# Mutating a helical minibinder against a bacterial archease

The target is a bacterial archease domain-containing protein, and the sequence used here may be just one domain of it. The binding site combines a helical face, which mixes acidic and hydrophobic side chains, with neighbouring strands and loops.

Target sequence: MRENCAQDNPAGGGEAGAPGRWEHFEHRADIGVRGLAASMTGAFEQAAMAMTAVITDPALVEARGRIDLHCQAPDDEILLADWLNALIFEMATRRMLFSRFEVHIDNHILDAAAWGEPVNETRHQPAVEVKGATFTELKVGQDSGGMWFAQCVVDV

Starting binder sequence: MKKKKKEEEEKIKKLKEEIVKLYMEVKKGEKDPEEIAEELEKMIEEAEKLSKENKSFELQNVLNYLEYVVNQQYERYPDLFGKLKERIKKIINQ

Folding the sequences together gives this model.
Amino acid sequence: MRENCAQDNPAGGGEAGAPGRWEHFEHRADIGVRGLAASMTGAFEQAAMAMTAVITDPALVEARGRIDLHCQAPDDEILLADWLNALIFEMATRRMLFSRFEVHIDNHILDAAAWGEPVNETRHQPAVEVKGATFTELKVGQDSGGMWFAQCVVDV
Amino acid sequence: MKKKKKEEEEKIKKLKEEIVKLYMEVKKGEKDPEEIAEELEKMIEEAEKLSKENKSFELQNVLNYLEYVVNQQYERYPDLFGKLKERIKKIINQ
């Protein structure tokens, strides 16, 4: 069964200069996350936003505490998997959720900041724990209109 | 204790590099299934040894990557990859 709904970008989406959007796609018992933006780094940011959206409504996560992340991979697709897995690791070990991201990529080296707060069970009401980003449906590219996308299936 | 943990972390890092390389080679069609099975078997043996003493997130990612490649190959070559599929599932479920 496949859900056909594309979800609007919950973090923003002004008329001009919109930062991008994210969506989910169904994959068996797991869920696909997809970021879309005018740039690859924006698509990586939106993929992370899509991942938070699997757990809770991102609008409920205050962007208060900052962490920094660094990843290096042999290509953009493995870099995406590493980016999402680095976030999953930080969520689990710090018991935090993140709702704002700034990603910079140069020659498959990613430096990023993520902002969020400790999990609040009452306010966030987390639906699931994301266990890992996988190689399933892992892709980074541009559509026919030049819009960047970054996607993979995450285990729940 | 610190030396052993550091050695395990290096082994996990190397194993991740190996499965990532294999994934990329498989995607490009650069290996036949017998070569893929042989390489996966070696990596799964090493992952099994590590999993007895290590529960890190990094090793779990490596196990998930191994499982993906095994399952992908199993769809085309069930006789060649069936034992590897059962073995990796058992390690993950420990």

The 94-residue minibinder met this site with its helices 1 and 3. In each round, a script mutated the best design so far, called the template, and the variant was compared with it. All structures and effects on binding were computed by prediction, and none was measured.

## Round 1: Tyr23 to Asn, Lys27 to Arg, Tyr65 to Phe

In the starting design, Tyr23 lay against target Ile78 and Phe135, and Lys27 formed a salt bridge with target Glu77. Tyr65 hydrogen-bonded to target Asn85 and also touched Phe135.

The variant was predicted to bind much more weakly, and in a different pose. Asn23 and Arg27 now met target Asp82, while Phe65 moved to target Gln72, Ala73 and Pro74. Losing a ring and a hydrogen-bonding hydroxyl together may have undone the original fit.

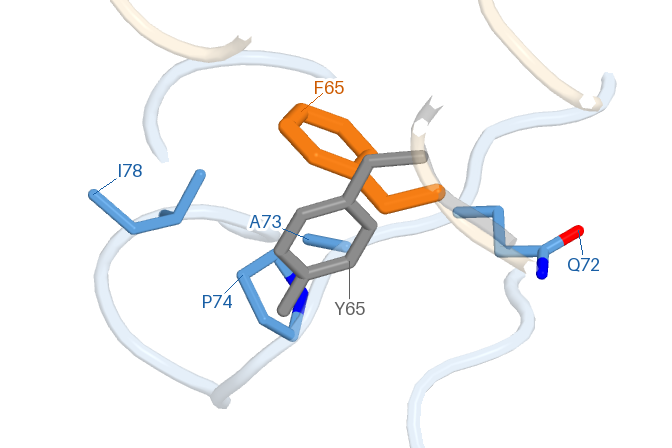
Tyr65 to Phe near target Gln72, Ala73, Pro74 and Ile78, with the old binder overlaid on the new pose (old side chain gray, new orange, target residues blue). These views use one predicted model apiece and draw its polar contacts as dashes; the description keeps to bonds found in a majority of the models.

## Round 2: Asn64 to Ala

Asn64, on binder helix 3, only grazed target Asp155. With alanine there, predicted binding fell sharply and the binder could not be placed reliably. So slight a contact does not explain the loss.

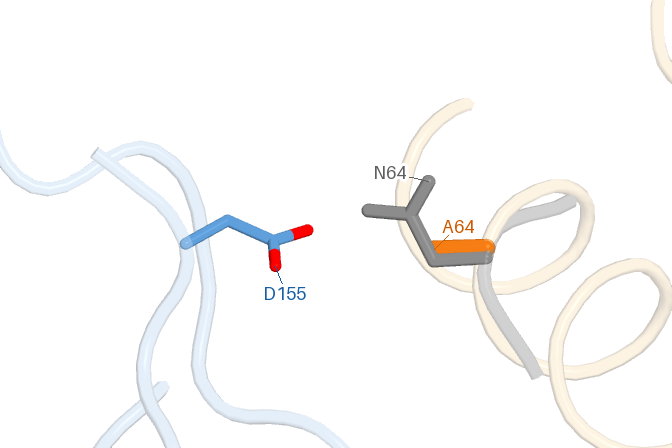
Asn64 to Ala near target Asp155, overlaid on the template's pose.

## Round 3: Lys16 to Arg, Phe57 to Leu, Tyr65 to Val

Binder Lys16 paired with target Asp82, Phe57 rested on target Asn85, Ile88 and Phe89, and Tyr65 reached target Asn85 and Phe135.

Much weaker binding was predicted, with no dependable pose. Arginine kept the positive charge, so shrinking the aromatic residues is a plausible cause, though no mutation was isolated.

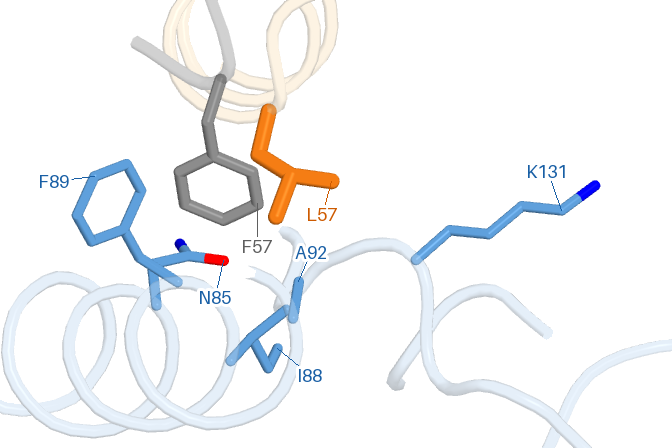
Phe57 to Leu near target Asn85, Ile88, Phe89, Ala92 and Lys131.

## Round 4: Asn61 to Asp, Tyr65 to Phe

Binder Asn61 brushed target Asn85, the hydrogen-bond partner of Tyr65. This pair of mutations was predicted to bind far more weakly, and its placement was uncertain. Phenylalanine lacks tyrosine's hydroxyl, and aspartate added negative charge facing an acidic helix. Either could have hurt.

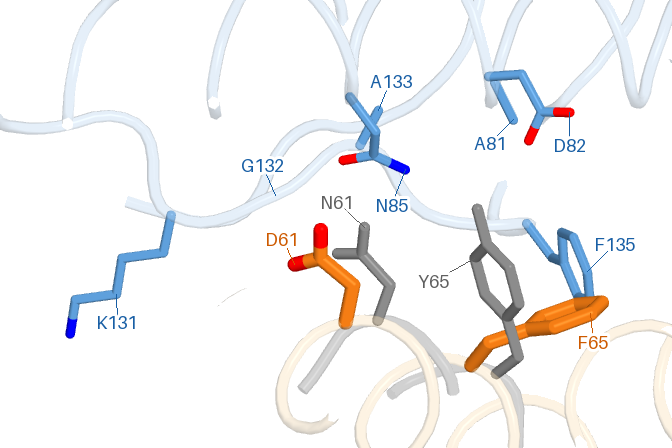
Tyr65 to Phe and Asn61 to Asp near target Asp82, Asn85 and Phe135, overlaid on the template's pose.

## Round 5: Val20 to Ile, Met24 to Phe, Phe57 to Met

On binder helix 1, Val20 touched target Pro74 and Ile78, and Met24 touched target Pro74 and Asp75. Phe57 covered the target patch around Ile88 and Phe89.

The prediction was for much weaker binding, without a trustworthy arrangement. All three positions stayed hydrophobic, which suggests that shape mattered too.

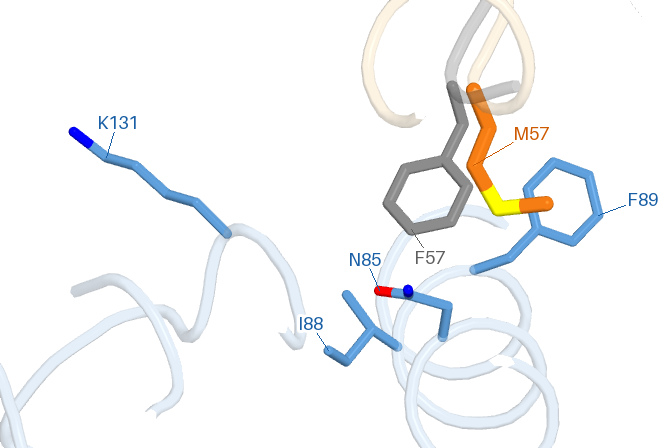
Phe57 to Met near target Asn85, Ile88, Phe89 and Lys131, overlaid on the template's pose.

## Round 6: Phe57 to Met, Tyr68 to Leu

Binder Phe57 sat on target Asn85, Ile88 and Phe89, while Tyr68 leaned on the target loop at Phe135 and Thr136.

Predicted binding dropped steeply, leaving the pose unresolved. Flexible methionine may have replaced the flat ring of Phe57 poorly, but its effect cannot be separated from that of Leu68.

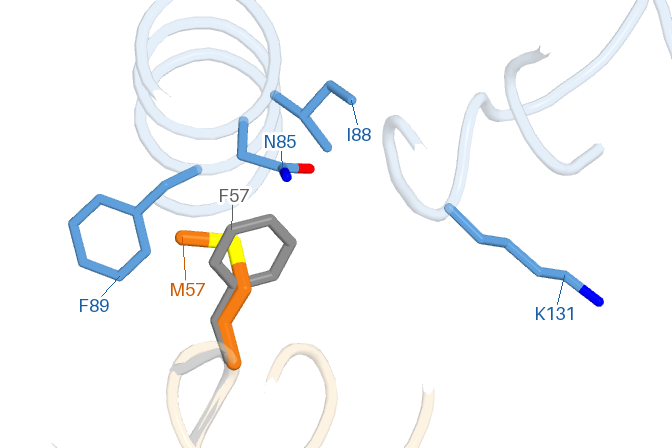
Phe57 to Met beside target Asn85, Ile88, Phe89 and Lys131, overlaid on the template's pose.

## Round 7: Tyr23 to Ser

The ring of binder Tyr23 spanned target Ile78 and Phe135. The serine variant was predicted to bind much more weakly and had no reliable placement. Serine is probably too small and polar to cover these hydrophobic side chains.

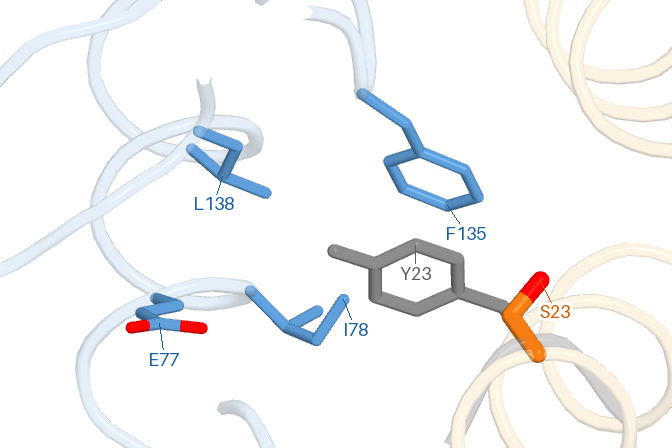
Tyr23 to Ser near target Glu77, Ile78, Phe135 and Leu138, overlaid on the template's pose.

## Round 8: Lys16 to Glu

Binder Lys16 formed a salt bridge with target Asp82. Reversing its charge greatly weakened predicted binding, and no convincing pose emerged. An attraction had probably become a repulsion between carboxylates.

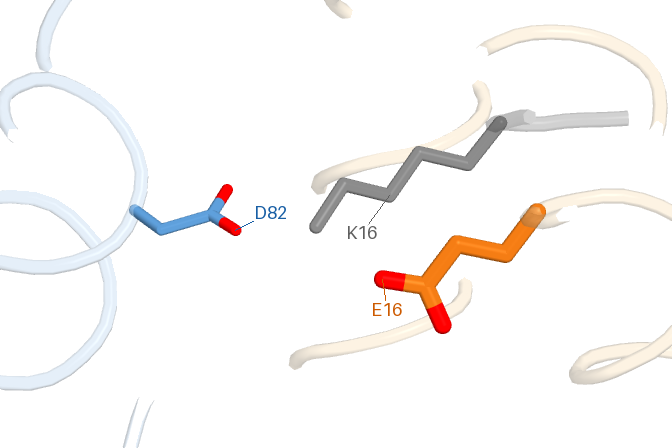
Lys16 to Glu near target Asp82.

## Round 9: Asn61 to Thr, Tyr65 to Ile, Tyr68 to Trp

Along binder helix 3, Asn61 and Tyr65 met target Asn85, and both tyrosines touched target Phe135.

The variant was expected to bind far more weakly, in no well-defined orientation. Isoleucine cannot make Tyr65's hydrogen bond, tryptophan may have crowded the loop, and threonine branches close to the backbone, which suits helices poorly. Any of these could have contributed.

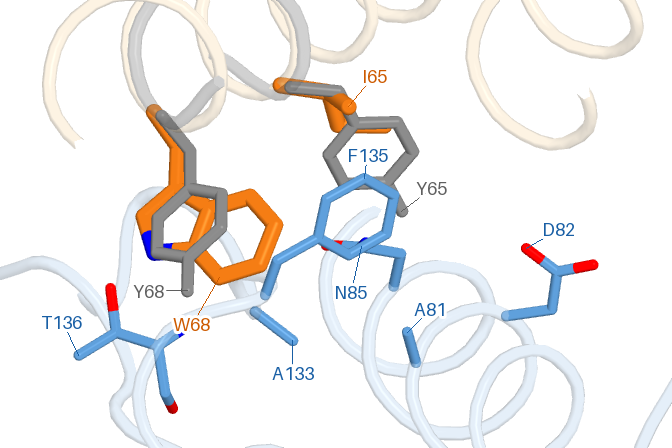
Tyr68 to Trp and Tyr65 to Ile near target Asn85, Phe135 and Thr136, overlaid on the template's pose.

## Round 10: Lys16 to Tyr, Tyr23 to Trp

Binder Lys16 countered the charge of target Asp82, and Tyr23 covered target Ile78 and Phe135. Modelled binding was much weaker after these mutations, and the pose was doubtful. The missing positive charge could account for this, so tryptophan's own effect remained unknown.

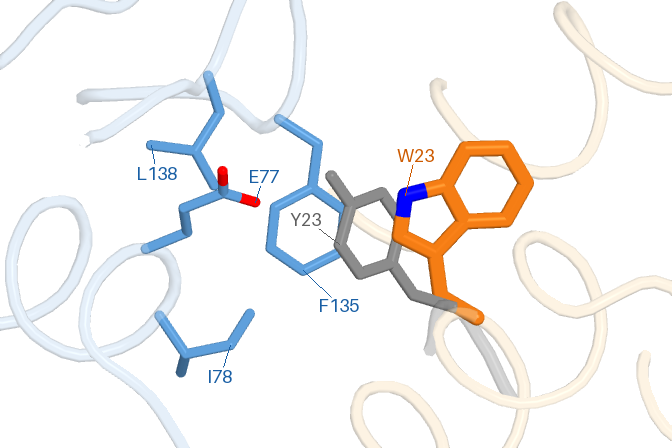
Tyr23 to Trp near target Glu77, Ile78, Phe135 and Leu138, overlaid on the template's pose.

## Round 11: Tyr68 to Ser

Binder Tyr68 rested against target Phe135 and Thr136. The serine variant was predicted to bind more tightly and became the template.

Ser68 still touched Phe135 and now hydrogen-bonded to its backbone. Elsewhere, binder Tyr23 reached target Leu138, and Tyr65 gained contact with target Ala81 and a hydrogen bond to Asp82. The smaller side chain probably let the binder settle closer, as leucine and tryptophan might not have done.

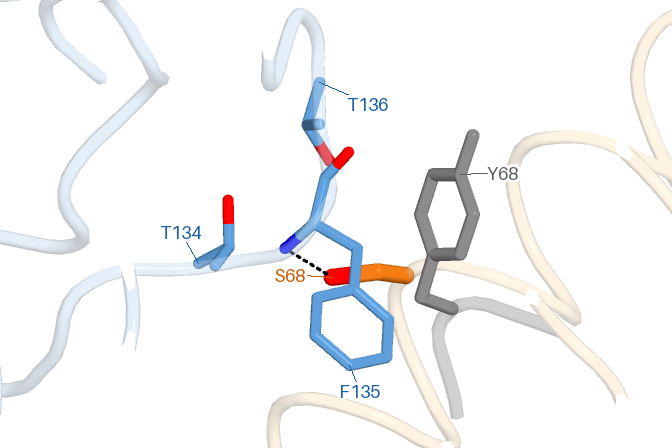
Tyr68 to Ser near target Thr134, Phe135 and Thr136.

## Round 12: Glu58 to Pro, Gln60 to Arg, Gln72 to Glu

None of these residues on binder helix 3 had a lasting contact with the target. Together, the mutations gave tighter predicted binding, and all three joined Ser68 in the template.

Arg60 only skimmed target Lys131, and Pro58 and Glu72 still had no steady partner. Binder Tyr65 added a hydrogen bond to the backbone of target Asp82. Proline can suit a helix's first turn and may have steadied this one, but the contacts leave the gain largely unexplained.

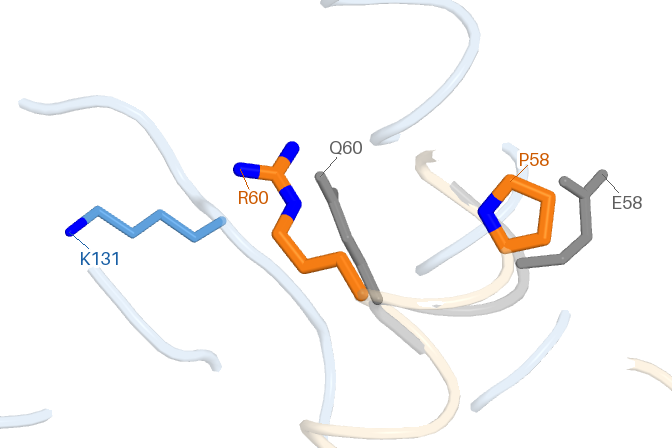
Gln60 to Arg and Glu58 to Pro, with target Lys131.

## Round 13: Val20 to Ile, Arg60 to Leu

Binder Val20 lay on target Pro74 and Ile78, while Arg60 lightly touched target Lys131. Predicted binding was essentially unchanged, so the template was kept.

Ile20 held the same partners, Leu60 made no persistent contact, and binder Glu67 came near the like-charged target Asp155. Position 20 apparently had room for an extra carbon, and Arg60 seemed dispensable.

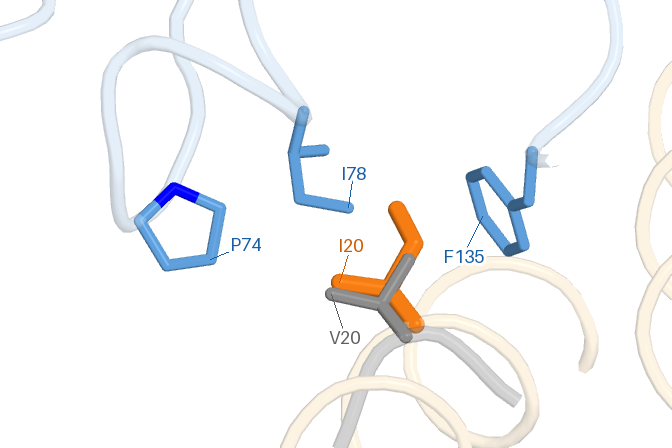
Val20 to Ile near target Pro74, Ile78 and Phe135.

## Round 14: Tyr23 to Ile

In the template, Tyr23 contacted target Ile78, Phe135 and Leu138. With isoleucine, the binder was predicted to bind much more weakly.

Ile23 retained only Phe135, and binder Glu67 again approached target Asp155. That approach had also occurred in round 13 without a net loss, so the likelier cause was isoleucine's shorter reach.

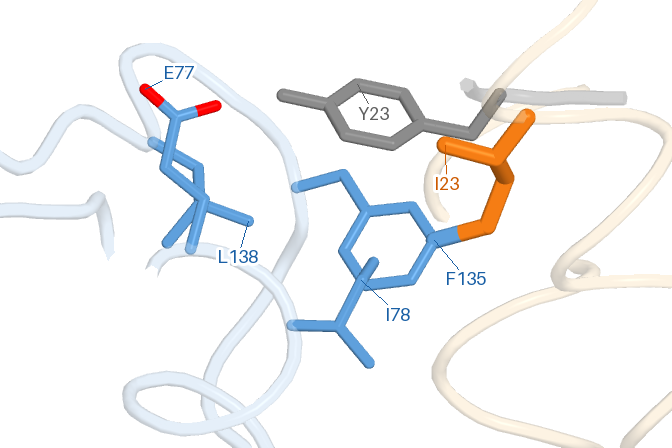
Tyr23 to Ile near target Glu77, Ile78, Phe135 and Leu138.

## Round 15: Tyr23 to Phe

This mutation removed only the hydroxyl from the binder ring lying on target Ile78, Phe135 and Leu138. Predicted binding stayed about the same, and the template retained tyrosine.

Phe23 kept all of those partners. Alongside the serine and isoleucine results, this suggests that the ring did the work here.

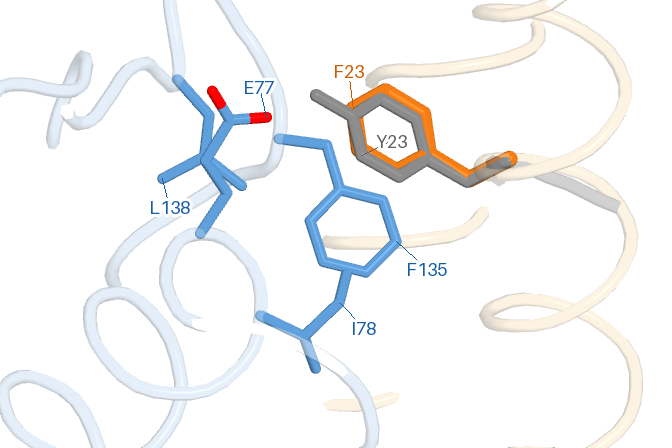
Tyr23 to Phe near target Glu77, Ile78, Phe135 and Leu138.

## Round 16: Asn61 to Glu, Tyr65 to Trp

Binder Asn61 now rested on target Asn85. Tyr65 touched target Ala81 and Phe135 and hydrogen-bonded to Asp82 and Asn85. The variant was predicted to bind far more weakly.

Glu61 kept Asn85 but sat near the negative target Asp82. Trp65 kept Phe135 and hydrogen-bonded to the backbone of target Ala133, giving up the tyrosine's bonds. Binder Arg60 gained a salt bridge with target Asp155 but pressed against the positive Lys131. Lys16 lost its salt bridge, and Tyr23 and Met24 lost contacts. Repulsion and added bulk may both have shifted the binder.

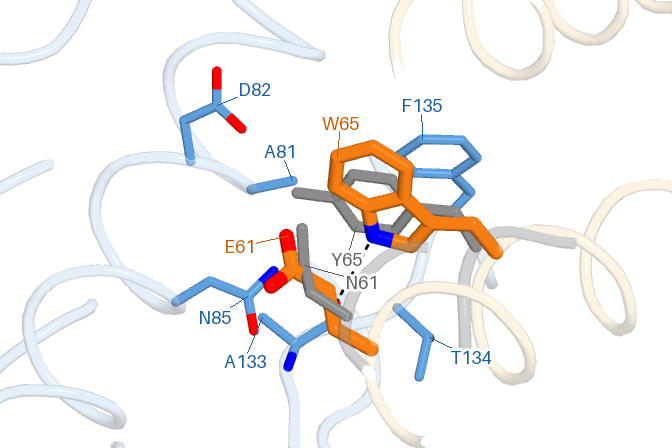
Tyr65 to Trp and Asn61 to Glu near target Asp82, Asn85, Ala133 and Phe135.

## Round 17: Lys2 to Ser, Asn61 to Phe

Lys2, in a loop at the binder's N-terminus, had no regular target partner, while Asn61 touched target Asn85. Tighter binding was predicted, and both mutations were carried forward.

Ser2 had no steady contact either, but Phe61 spread across target Asn85, Ile88, Phe89 and Gly132. Binder Phe57 gained target Ala92 and Thr93, and Tyr65 hydrogen-bonded to the backbone of target Ala81. The new ring probably covered a hydrophobic patch that asparagine could not, although it was never tested alone.

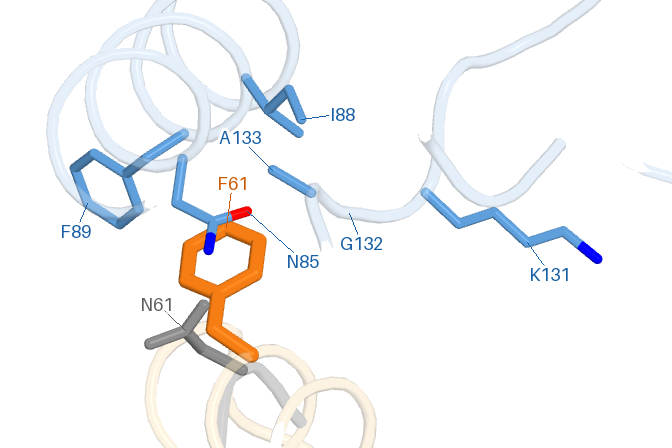
Asn61 to Phe near target Asn85, Ile88, Phe89 and Gly132.

## The final design

The round 17 variant was the best overall, with a confidently modelled interface and much tighter predicted binding than the start. It carried Ser2, Pro58, Arg60, Phe61, Ser68 and Glu72.

Final binder sequence: MSKKKKEEEEKIKKLKEEIVKLYMEVKKGEKDPEEIAEELEKMIEEAEKLSKENKSFPLRFVLNYLESVVNEQYERYPDLFGKLKERIKKIINQ

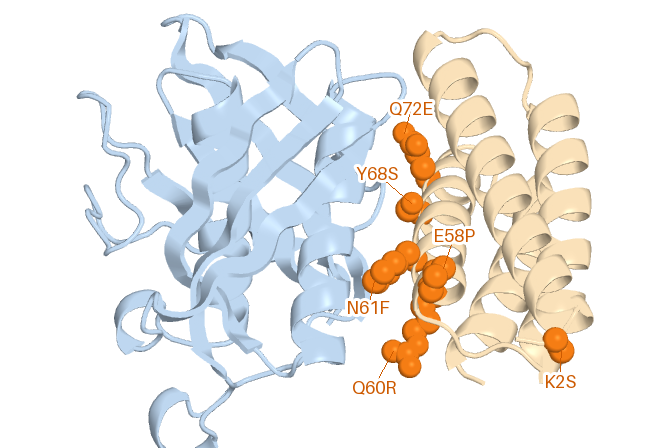
The final complex, with the target pale blue, the binder pale orange and side chains differing from the start as orange spheres.

## What this target wants from a binder

On binder helix 1, the predictions favor a positive charge at 16 for target Asp82, and an aromatic ring at 23, tyrosine or phenylalanine, over target Ile78, Phe135 and Leu138. Valine or isoleucine fitted at 20. Met24 against target Pro74 and Lys27 beside target Asp75 and Glu77 completed this face, though neither was mutated alone.

On helix 3, they favor phenylalanines at 57 and 61 over the target surface around Ile88 and Phe89, and a small serine at 68 to reach the backbone of target Phe135. They also favor keeping Tyr65, which packs against the target and hydrogen-bonds to its Ala81, Asp82 and Asn85. Every variant replacing Phe57 or Tyr65 had much weaker predicted binding, though each carried other mutations. In the final model, binder Glu75 also paired with target Arg28.

The predictions argue against negative charge near target Asp82, clearly at binder position 16 and more tentatively at 61. They also argue against small or aliphatic residues at 23 and, for reasons the contacts did not reveal, alanine at 64.